Designing a minibinder for a PTS EIIA type-4 domain protein

How can a small protein hold both an acidic, extended tail and a largely nonpolar patch on neighbouring helices? That is the problem posed by this site on a PTS EIIA type-4 domain-containing protein from Lactobacillales.

Target sequence: MAQVILTAHGHLAAEMKASAEMLFGDLPDFHTIDFLAEDGLDSLSEKIYQKMKTLNCPLIIFADLFGGTPFNASCSVVLKHPELEAEIISGMSLPLVLELAAMLKNRPIGEAASALLDLASDSVRLFDKHLKPLETEEEDFS

Starting binder: GNPRGERIVKVKLTRYEGGLSIIEFDVSGQFTKKEREEILERFEKWLIERKLSFTERKANLAELRRLLEKRRIDD

A model of the two together, with the target as the first chain:
């Protein structure tokens, strides 16, 4: 069973999981590792490595920022321990975390990671305040 | 009608240019667990039929669930 490590600056990973659970429901296979002010590359790498060993399964590591310490530490761990089965992706956002939660139910990690890349281009939309309503519909579920 | 008289779950979907869809809810009354689950299932199918995106569906389902849970009469 594939699982997820969310890792990010400050408390973002923990809060991202909490927000995703507001929308998706419980995510017991999602784990969080915060990069806190007292951490550095070495301490965070050790946290990530120990979590990966404990989980002992295929993993997606979803970091907040490409080139940030959570991403770089994850890459370093996987490069040092090639026996670990993991995909590492950056650019954590609520829409992509929700998509990941849905697709890991029935996809191997490589396919899930590739699908996230394809979905990323549409995960950010710009509001145009001059938009006009096209239609309105009402429905009664009472 | 419902003998409790004032159970309301109505939605208003407004579609805009560029794919923006806004749903407004009118929810009142009290709901059993079975009623809440049935309403949410019907609403999910309704959202799918109107081609809302995955995240739009999740967000609107979560909001309707929240509104119904505030009005629970079982558990």
């Amino acid at each position: 069973m594939a699982q997820v490590i969310l890792t990010a600056h400050g408390h973002l990973a923990a809060e991202m999981k909490a927000s995703a659970e507001m929308l998706f429901g419980d995510l017991p296979d999602f784990h969080t590792i915060d990069f806190l002010a007292e951490d550095g590359l070495d301490s965070l790498s050790e946290k990530i490595y120990q979590k990966m060993k404990t989980l002992n399964c295929p993993l997606i590591i979803f970091a907040d920022l490409f080139g940030g310490t959570p991403f770089n530490a994850s890459c370093s761990v996987v490069l040092k321990h090639p026996e670990l089965e993991a995909e590492i992706i950056s650019g954590m956002s609520l829409p992509l975390v929700l998509e990941l939660a849905a697709m890991l139910k029935n996809r191997p990690i490589g396919e899930a990671a590739s699908a996230l890349l394809d979905l990323a281009s549409d995960s950010v939309r710009l509001f145009d305040k001059h938009l006009k309503p096209l239609e309105t519909e009402e429905e009664d579920f009472s | 009608g419902n003998p409790r008289g004032e159970r309301i779950v109505k939605v208003k979907l407004t579609r805009y240019e560029g794919g923006l869809s806004i749903i407004e809810f009118d929810v009142s009354g009290q709901f059993t667990k079975k009623e809440r689950e049935e309403i949410l299932e019907r609403f999910e199918k309704w959202l799918i039929e109107r081609k809302l995106s995955f995240t739009e569906r999740k967000a609107n389902l979560a909001e309707l669930r929240r509104l119904l849970e505030k009005r629970r009469i079982d558990d």

At the outset, the binder's first strand pairs with the target's tail between Lys132 and Ser142. Its first helix lies against the same tail, while its second meets the helical patch around target Phe24 and Leu98. The structures and binding effects described here, however believable, are computed rather than measured.

Each round makes substitutions in the working design, the best binder so far, and they carry forward only if the variant comes out ahead.

1. What happens with p.Glu17Gln in the first strand and p.Ile39Glu in the first helix?

Prediction: The variant comes out far behind. It cannot be placed reliably on the target, so its contacts are unknown. Previously, binder Glu17 paired with the backbone of target Lys132, and Ile39 grazed target Phe141. A new carboxylate near that ring and an acidic tail may be costly, but the substitutions are not tested separately.

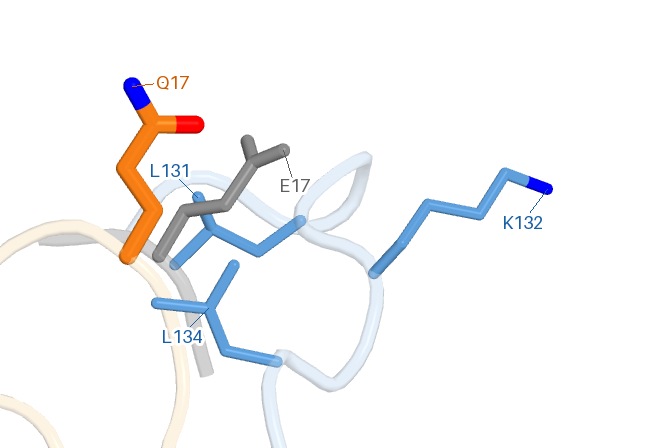
The p.Glu17Gln site, with the old side chain in gray, the new in orange, and target Leu131, Lys132 and Leu134 in blue. Throughout, dashed lines are the polar contacts of just the one model drawn; a bond that most other predictions lack is treated as absent in the text.

2. How do p.Lys10Glu and p.Thr14His fare in the first strand?

Prediction: They come out behind. Binder His14 gains a hydrogen bond to target Thr136, but where Lys10 rested against target Asp140, Glu10 now sets one negative charge beside another. Binder Val11 and Lys12 also lose some packing along the tail. Repulsion plausibly outweighs the new bond.

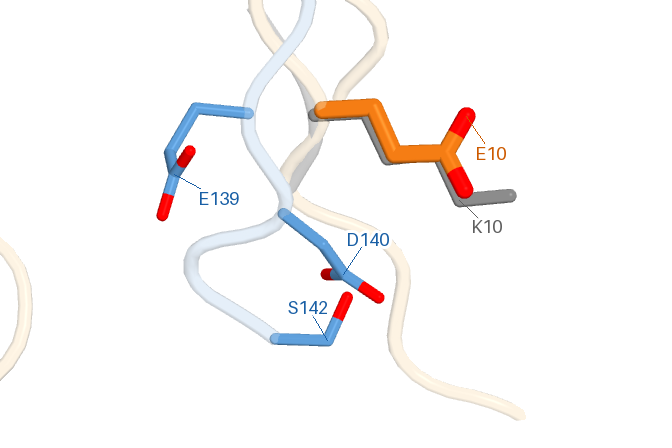
The p.Lys10Glu site with target Glu139, Asp140 and Ser142.

3. What follows from p.Val11Tyr in the first strand and p.Arg42Phe in the first helix?

Prediction: This pair falls far behind, with no dependable model of the complex. Binder Val11 and Arg42 both touched target Phe141, and the arginine also hydrogen-bonded to its backbone. Added rings might crowd that space, and a phenylalanine side chain cannot supply the bond.

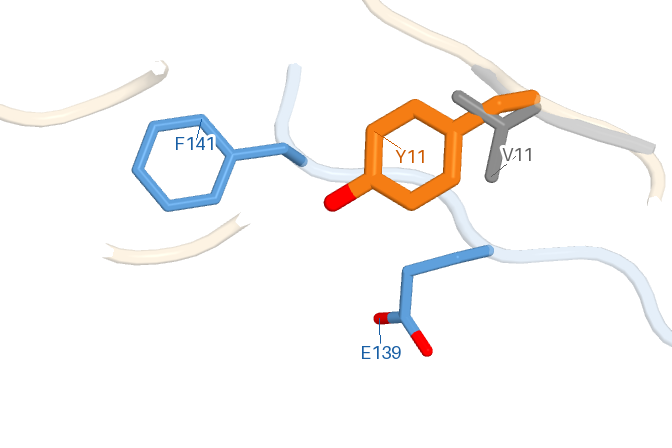
The p.Val11Tyr site with target Glu139 and Phe141.

4. What about p.Arg15Lys in the first strand with p.Phe54Met in the second helix?

Prediction: The result is about level. Binder Lys15 keeps the backbone pairing but lacks arginine's salt bridge to target Glu135. Flexible Met54 retains the ring's contacts with target Leu98, Glu99 and Ala102 and adds Phe24, while binder Thr55 and Ala62 lose their packing. Gains and losses may cancel.

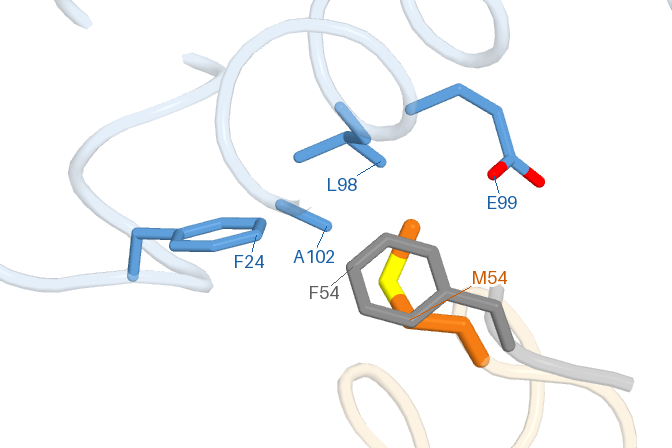
The p.Phe54Met site with target Phe24, Leu98, Glu99 and Ala102.

5. Where do p.Arg7Leu in the opening loop and p.Leu13Ile in the first strand leave the design?

Prediction: Neither ahead nor behind. Binder Arg7 only brushed target Ser142, whereas Leu7 hydrogen-bonds to it through the main chain. Ile13 keeps its pairing with target Glu137 and adds packing there, but binder Val11 stops packing against target Glu139.

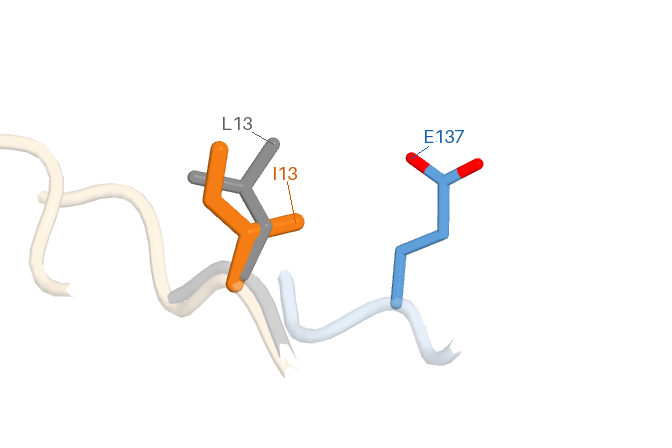
The p.Leu13Ile site with target Glu137.

6. What is the effect of p.Lys12Arg in the first strand and p.Lys58Ile in the second helix?

Prediction: The variant comes out ahead and becomes the working design. Binder Arg12 touches target Thr136 and Glu138, as lysine did. Lys58 met only target Phe24, while Ile58 also reaches target Leu23 and Leu98. A branched hydrocarbon probably suits this oily patch better than a charged side chain, although Arg12 may contribute.

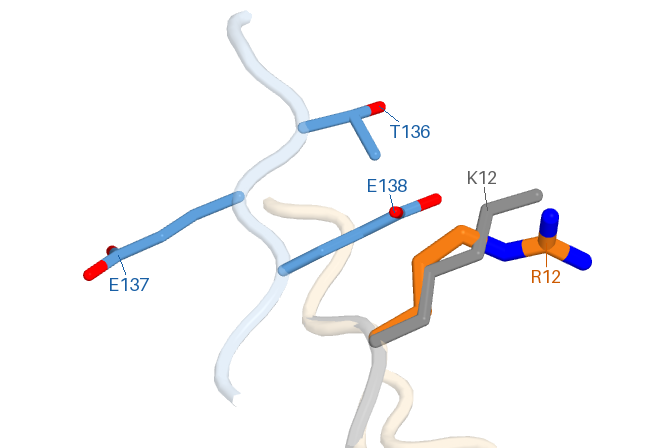
The p.Lys12Arg site with target Thr136, Glu137 and Glu138.

7. How does p.Glu17Gln do alongside p.Thr55Arg in the second helix?

Prediction: They come out roughly even with the working design. Binder Arg55 keeps threonine's contact with target Pro95 and adds a salt bridge to Glu99, packing against Ser123, and hydrogen bonds to the backbone of Leu119 and Asp122. Binder Gln17 loses its pairing with target Lys132, perhaps offsetting these gains. Its tolerance here casts suspicion on p.Ile39Glu in round 1.

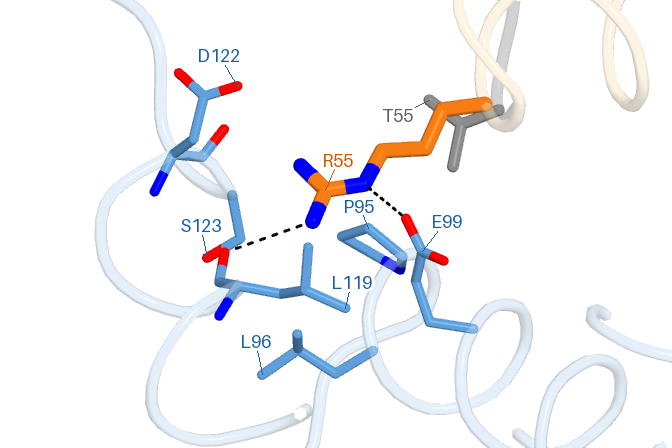
The p.Thr55Arg site with target Pro95, Glu99, Leu119, Asp122 and Ser123.

8. What comes of p.Arg50Asn in the first helix and p.Phe54Ile in the second?

Prediction: The design comes out behind. Short, neutral Asn50 scarcely reaches target Glu137, with which arginine formed a salt bridge. Ile54 still meets target Glu99 and Ala102 but loses Leu98. Either loss could matter, even though binder Thr55 now touches target Glu99.

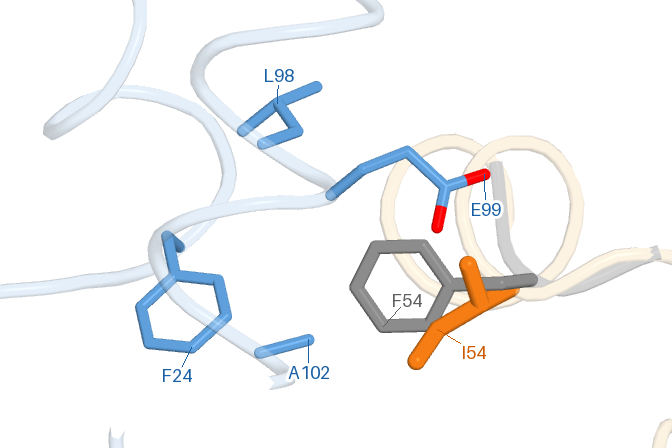
The p.Phe54Ile site with target Phe24, Leu98, Glu99 and Ala102.

9. And p.Leu13Ala in the first strand with p.Phe54Tyr in the second helix?

Prediction: It is close to a tie. Binder Ala13 preserves the backbone pairing with target Glu137, suggesting that leucine's bulk is dispensable. Tyr54 covers target Leu98, Glu99 and Ala102 as phenylalanine did, consistent with their similar rings.

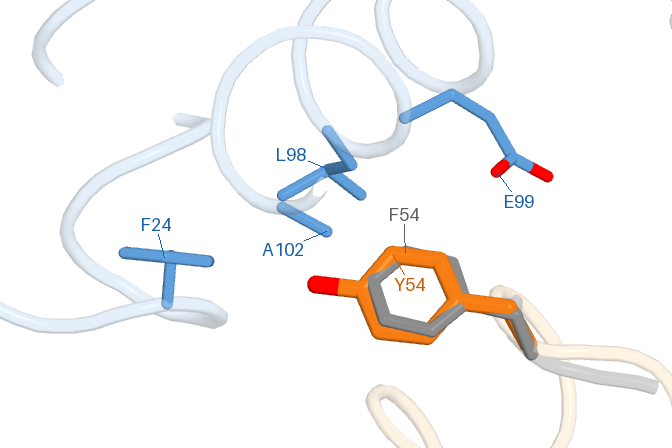
The p.Phe54Tyr site with target Phe24, Leu98, Glu99 and Ala102.

10. How does the design respond to p.Val9Ile and p.Leu13Gln in the first strand?

Prediction: It falls behind. Backbone pairing survives, binder Ile9 with target Phe141 and Ser142, and Gln13 with target Glu137. Nearby, binder Lys10 shifts from target Asp140 to Glu138, Arg12 loses target Glu138, and Trp46 loses target Glu137. This rearrangement may be responsible, as contacts at the substituted positions do not explain the result.

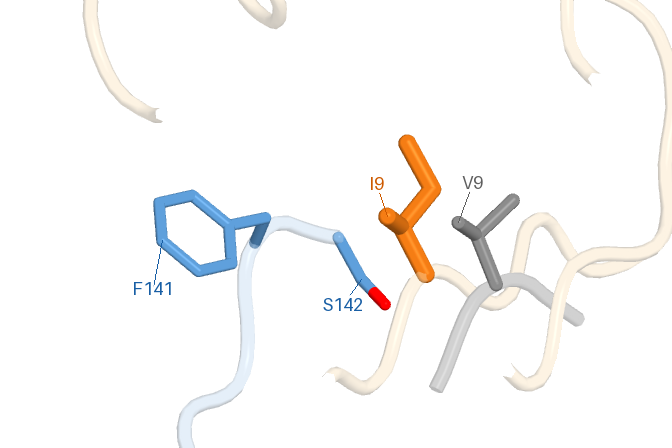
The p.Val9Ile site with target Phe141 and Ser142.

11. What happens with p.Asp26Asn in the second strand and p.Thr55Ile in the second helix?

Prediction: This pair comes out ahead, and both are kept. Binder Thr55 touched only target Pro95, whereas the larger, nonpolar Ile55 extends to target Leu98 and Glu99. Binder position 26 has no lasting target contact in either form. Broader packing is a likely explanation, but removing a negative charge could also help against an acidic target.

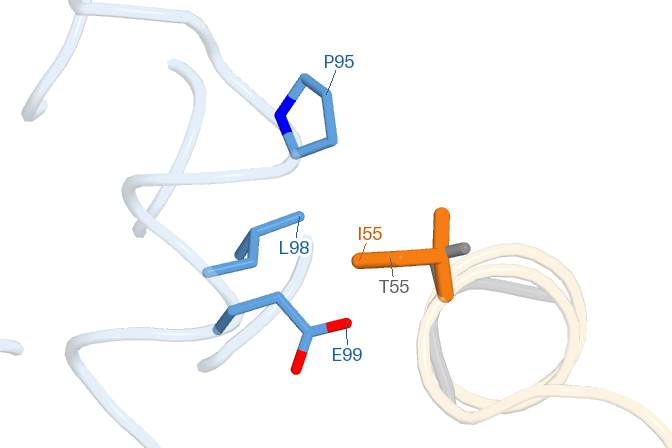
The p.Thr55Ile site with target Pro95, Leu98 and Glu99.

12. What about p.Glu17Phe in the first strand and p.Leu20Val in the second?

Prediction: Together they come out behind. Binder Phe17 retains glutamate's contacts with target Lys132 and Leu134 and adds packing against Lys132. Leu20 spanned target Phe127 and Leu131, but the shorter valine reaches only Leu131. The lost nonpolar contact may be the cost, though Phe17 cannot be ruled out.

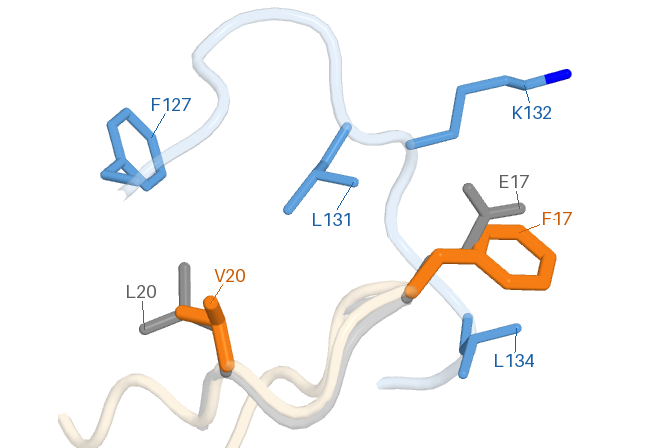
The p.Glu17Phe and p.Leu20Val sites with target Phe127, Leu131, Lys132 and Leu134.

13. How do p.Ile8Thr and p.Leu13Ile fare in the first strand?

Prediction: They finish about level. Binder position 8 only skims target Ser142 with either side chain. Ile13 again adds packing to its backbone pairing with target Glu137, without evident benefit.

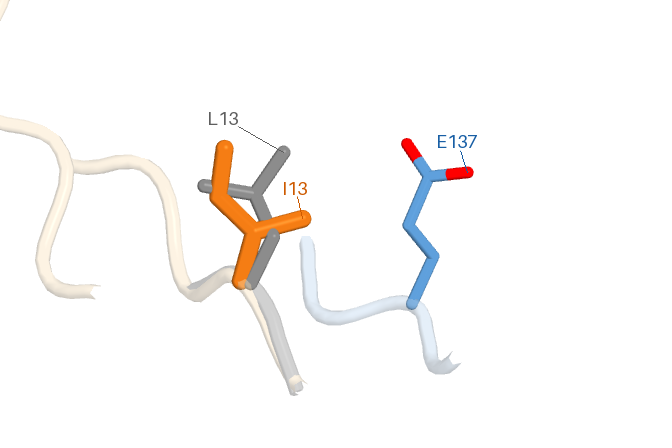
The p.Leu13Ile site with target Glu137.

14. What if p.Ile8Thr is paired with p.Lys10Leu in the same strand?

Prediction: The standing is essentially unchanged. Binder Thr8 remains at the fringe near target Ser142, and Leu10 rests against target Asp140 as lysine did. A positive charge seems unnecessary here, although round 2 suggests that a negative one is unwelcome.

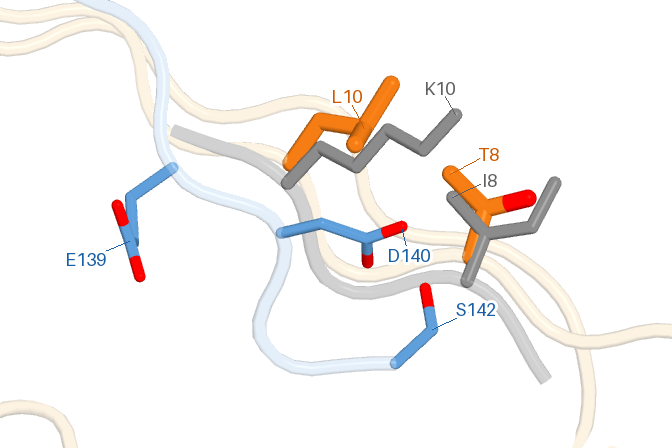
The p.Lys10Leu and p.Ile8Thr sites with target Glu139, Asp140 and Ser142.

15. What comes of combining p.Lys10Leu with p.Leu13Ile?

Prediction: This variant also comes out about even. Binder Leu10 keeps the contact with target Asp140. Ile13 gains packing against target Glu137 while binder Trp46 and Arg50 lose theirs, so contact appears merely to be redistributed.

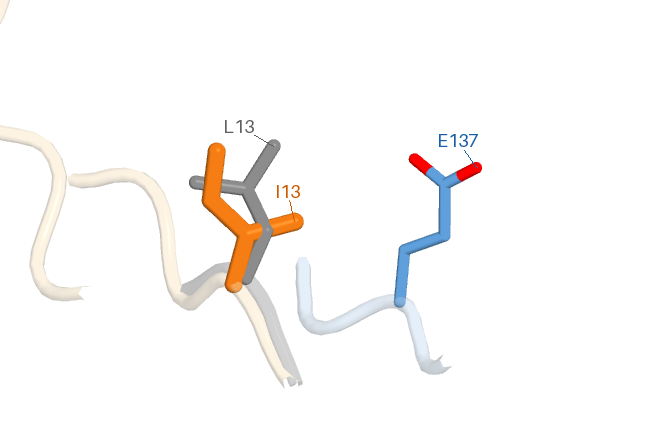
The p.Leu13Ile site with target Glu137.

16. How does p.Lys10Leu do with p.Gly18Lys in the loop between the strands?

Prediction: The pair comes out ahead and joins the working design. Binder Leu10 still meets target Asp140. Gly18 made a backbone hydrogen bond to target Arg125, while Lys18 instead lies against target Leu131, presumably using its hydrocarbon stem. New hydrogen bonds link binder Arg7 to target Ser142 and binder Glu17 to the backbone of target Lys132. Rounds 14 and 15 included Leu10 without a gain, which points to Lys18 or the combination.

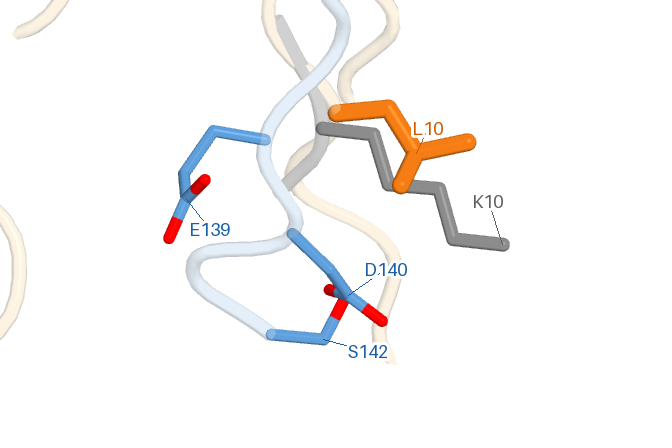
The p.Lys10Leu site with target Glu139, Asp140 and Ser142.

17. What follows from p.Gly1Asn at the amino terminus and p.Ile8Thr in the first strand?

Prediction: The design stays about level. Binder Gly1 had no consistent target contact, and Asn1 only brushes target Ser142, as position 8 does before and after. Both positions appear peripheral.

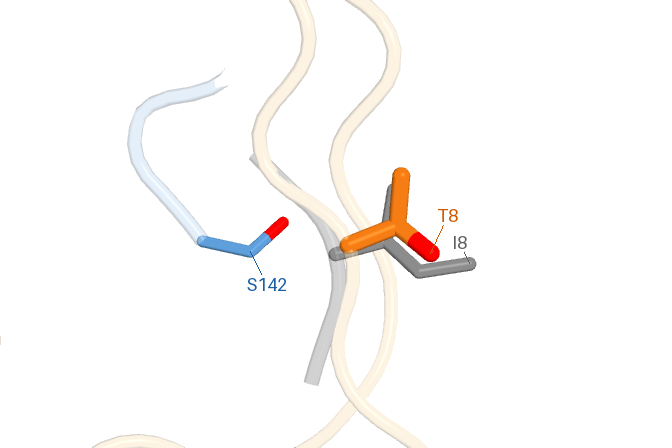
The p.Ile8Thr site with target Ser142.

The best design is that of round 16, carrying p.Lys10Leu, p.Lys12Arg, p.Gly18Lys, p.Asp26Asn, p.Thr55Ile and p.Lys58Ile. It comes out far ahead of the starting binder in the prediction, and its interface is modelled with confidence.

Final sequence: GNPRGERIVLVRLTRYEKGLSIIEFNVSGQFTKKEREEILERFEKWLIERKLSFIERIANLAELRRLLEKRRIDD

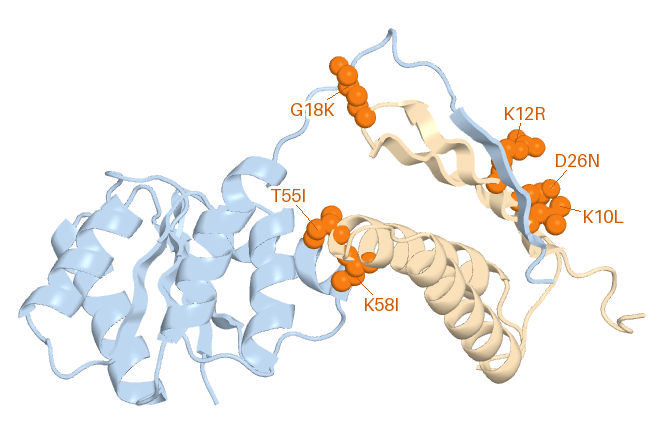
The final complex, with the target in pale blue, the binder in pale orange, and side chains that differ from the start as orange spheres.

What does this target want from a binder? Along the tail, the predictions favor a strand paired through the backbone of binder residues 9, 11, 13, 15 and 17. Binder Val9, Val11, Arg42, Phe43 and Trp46 gather around target Phe141. Binder Arg12, Arg15 and Arg50 form salt bridges with target Glu138, Glu135 and Glu137, respectively. Around target Leu131, the favored design offers hydrocarbon surface from binder Tyr16, Lys18 and Leu20.

On the helical patch, the predictions favor nonpolar side chains: isoleucine at binder positions 55 and 58, and a residue at 54 that reaches target Leu98, as phenylalanine, tyrosine and methionine do.

They argue against acids at binder positions 10 and 39, aromatic rings at 11 and 42 together, isoleucine at 9 with glutamine at 13, and reduced reach at 20, 50 and 54. Because the substitutions come in pairs, these preferences are firmer for the combinations tried than for any single residue.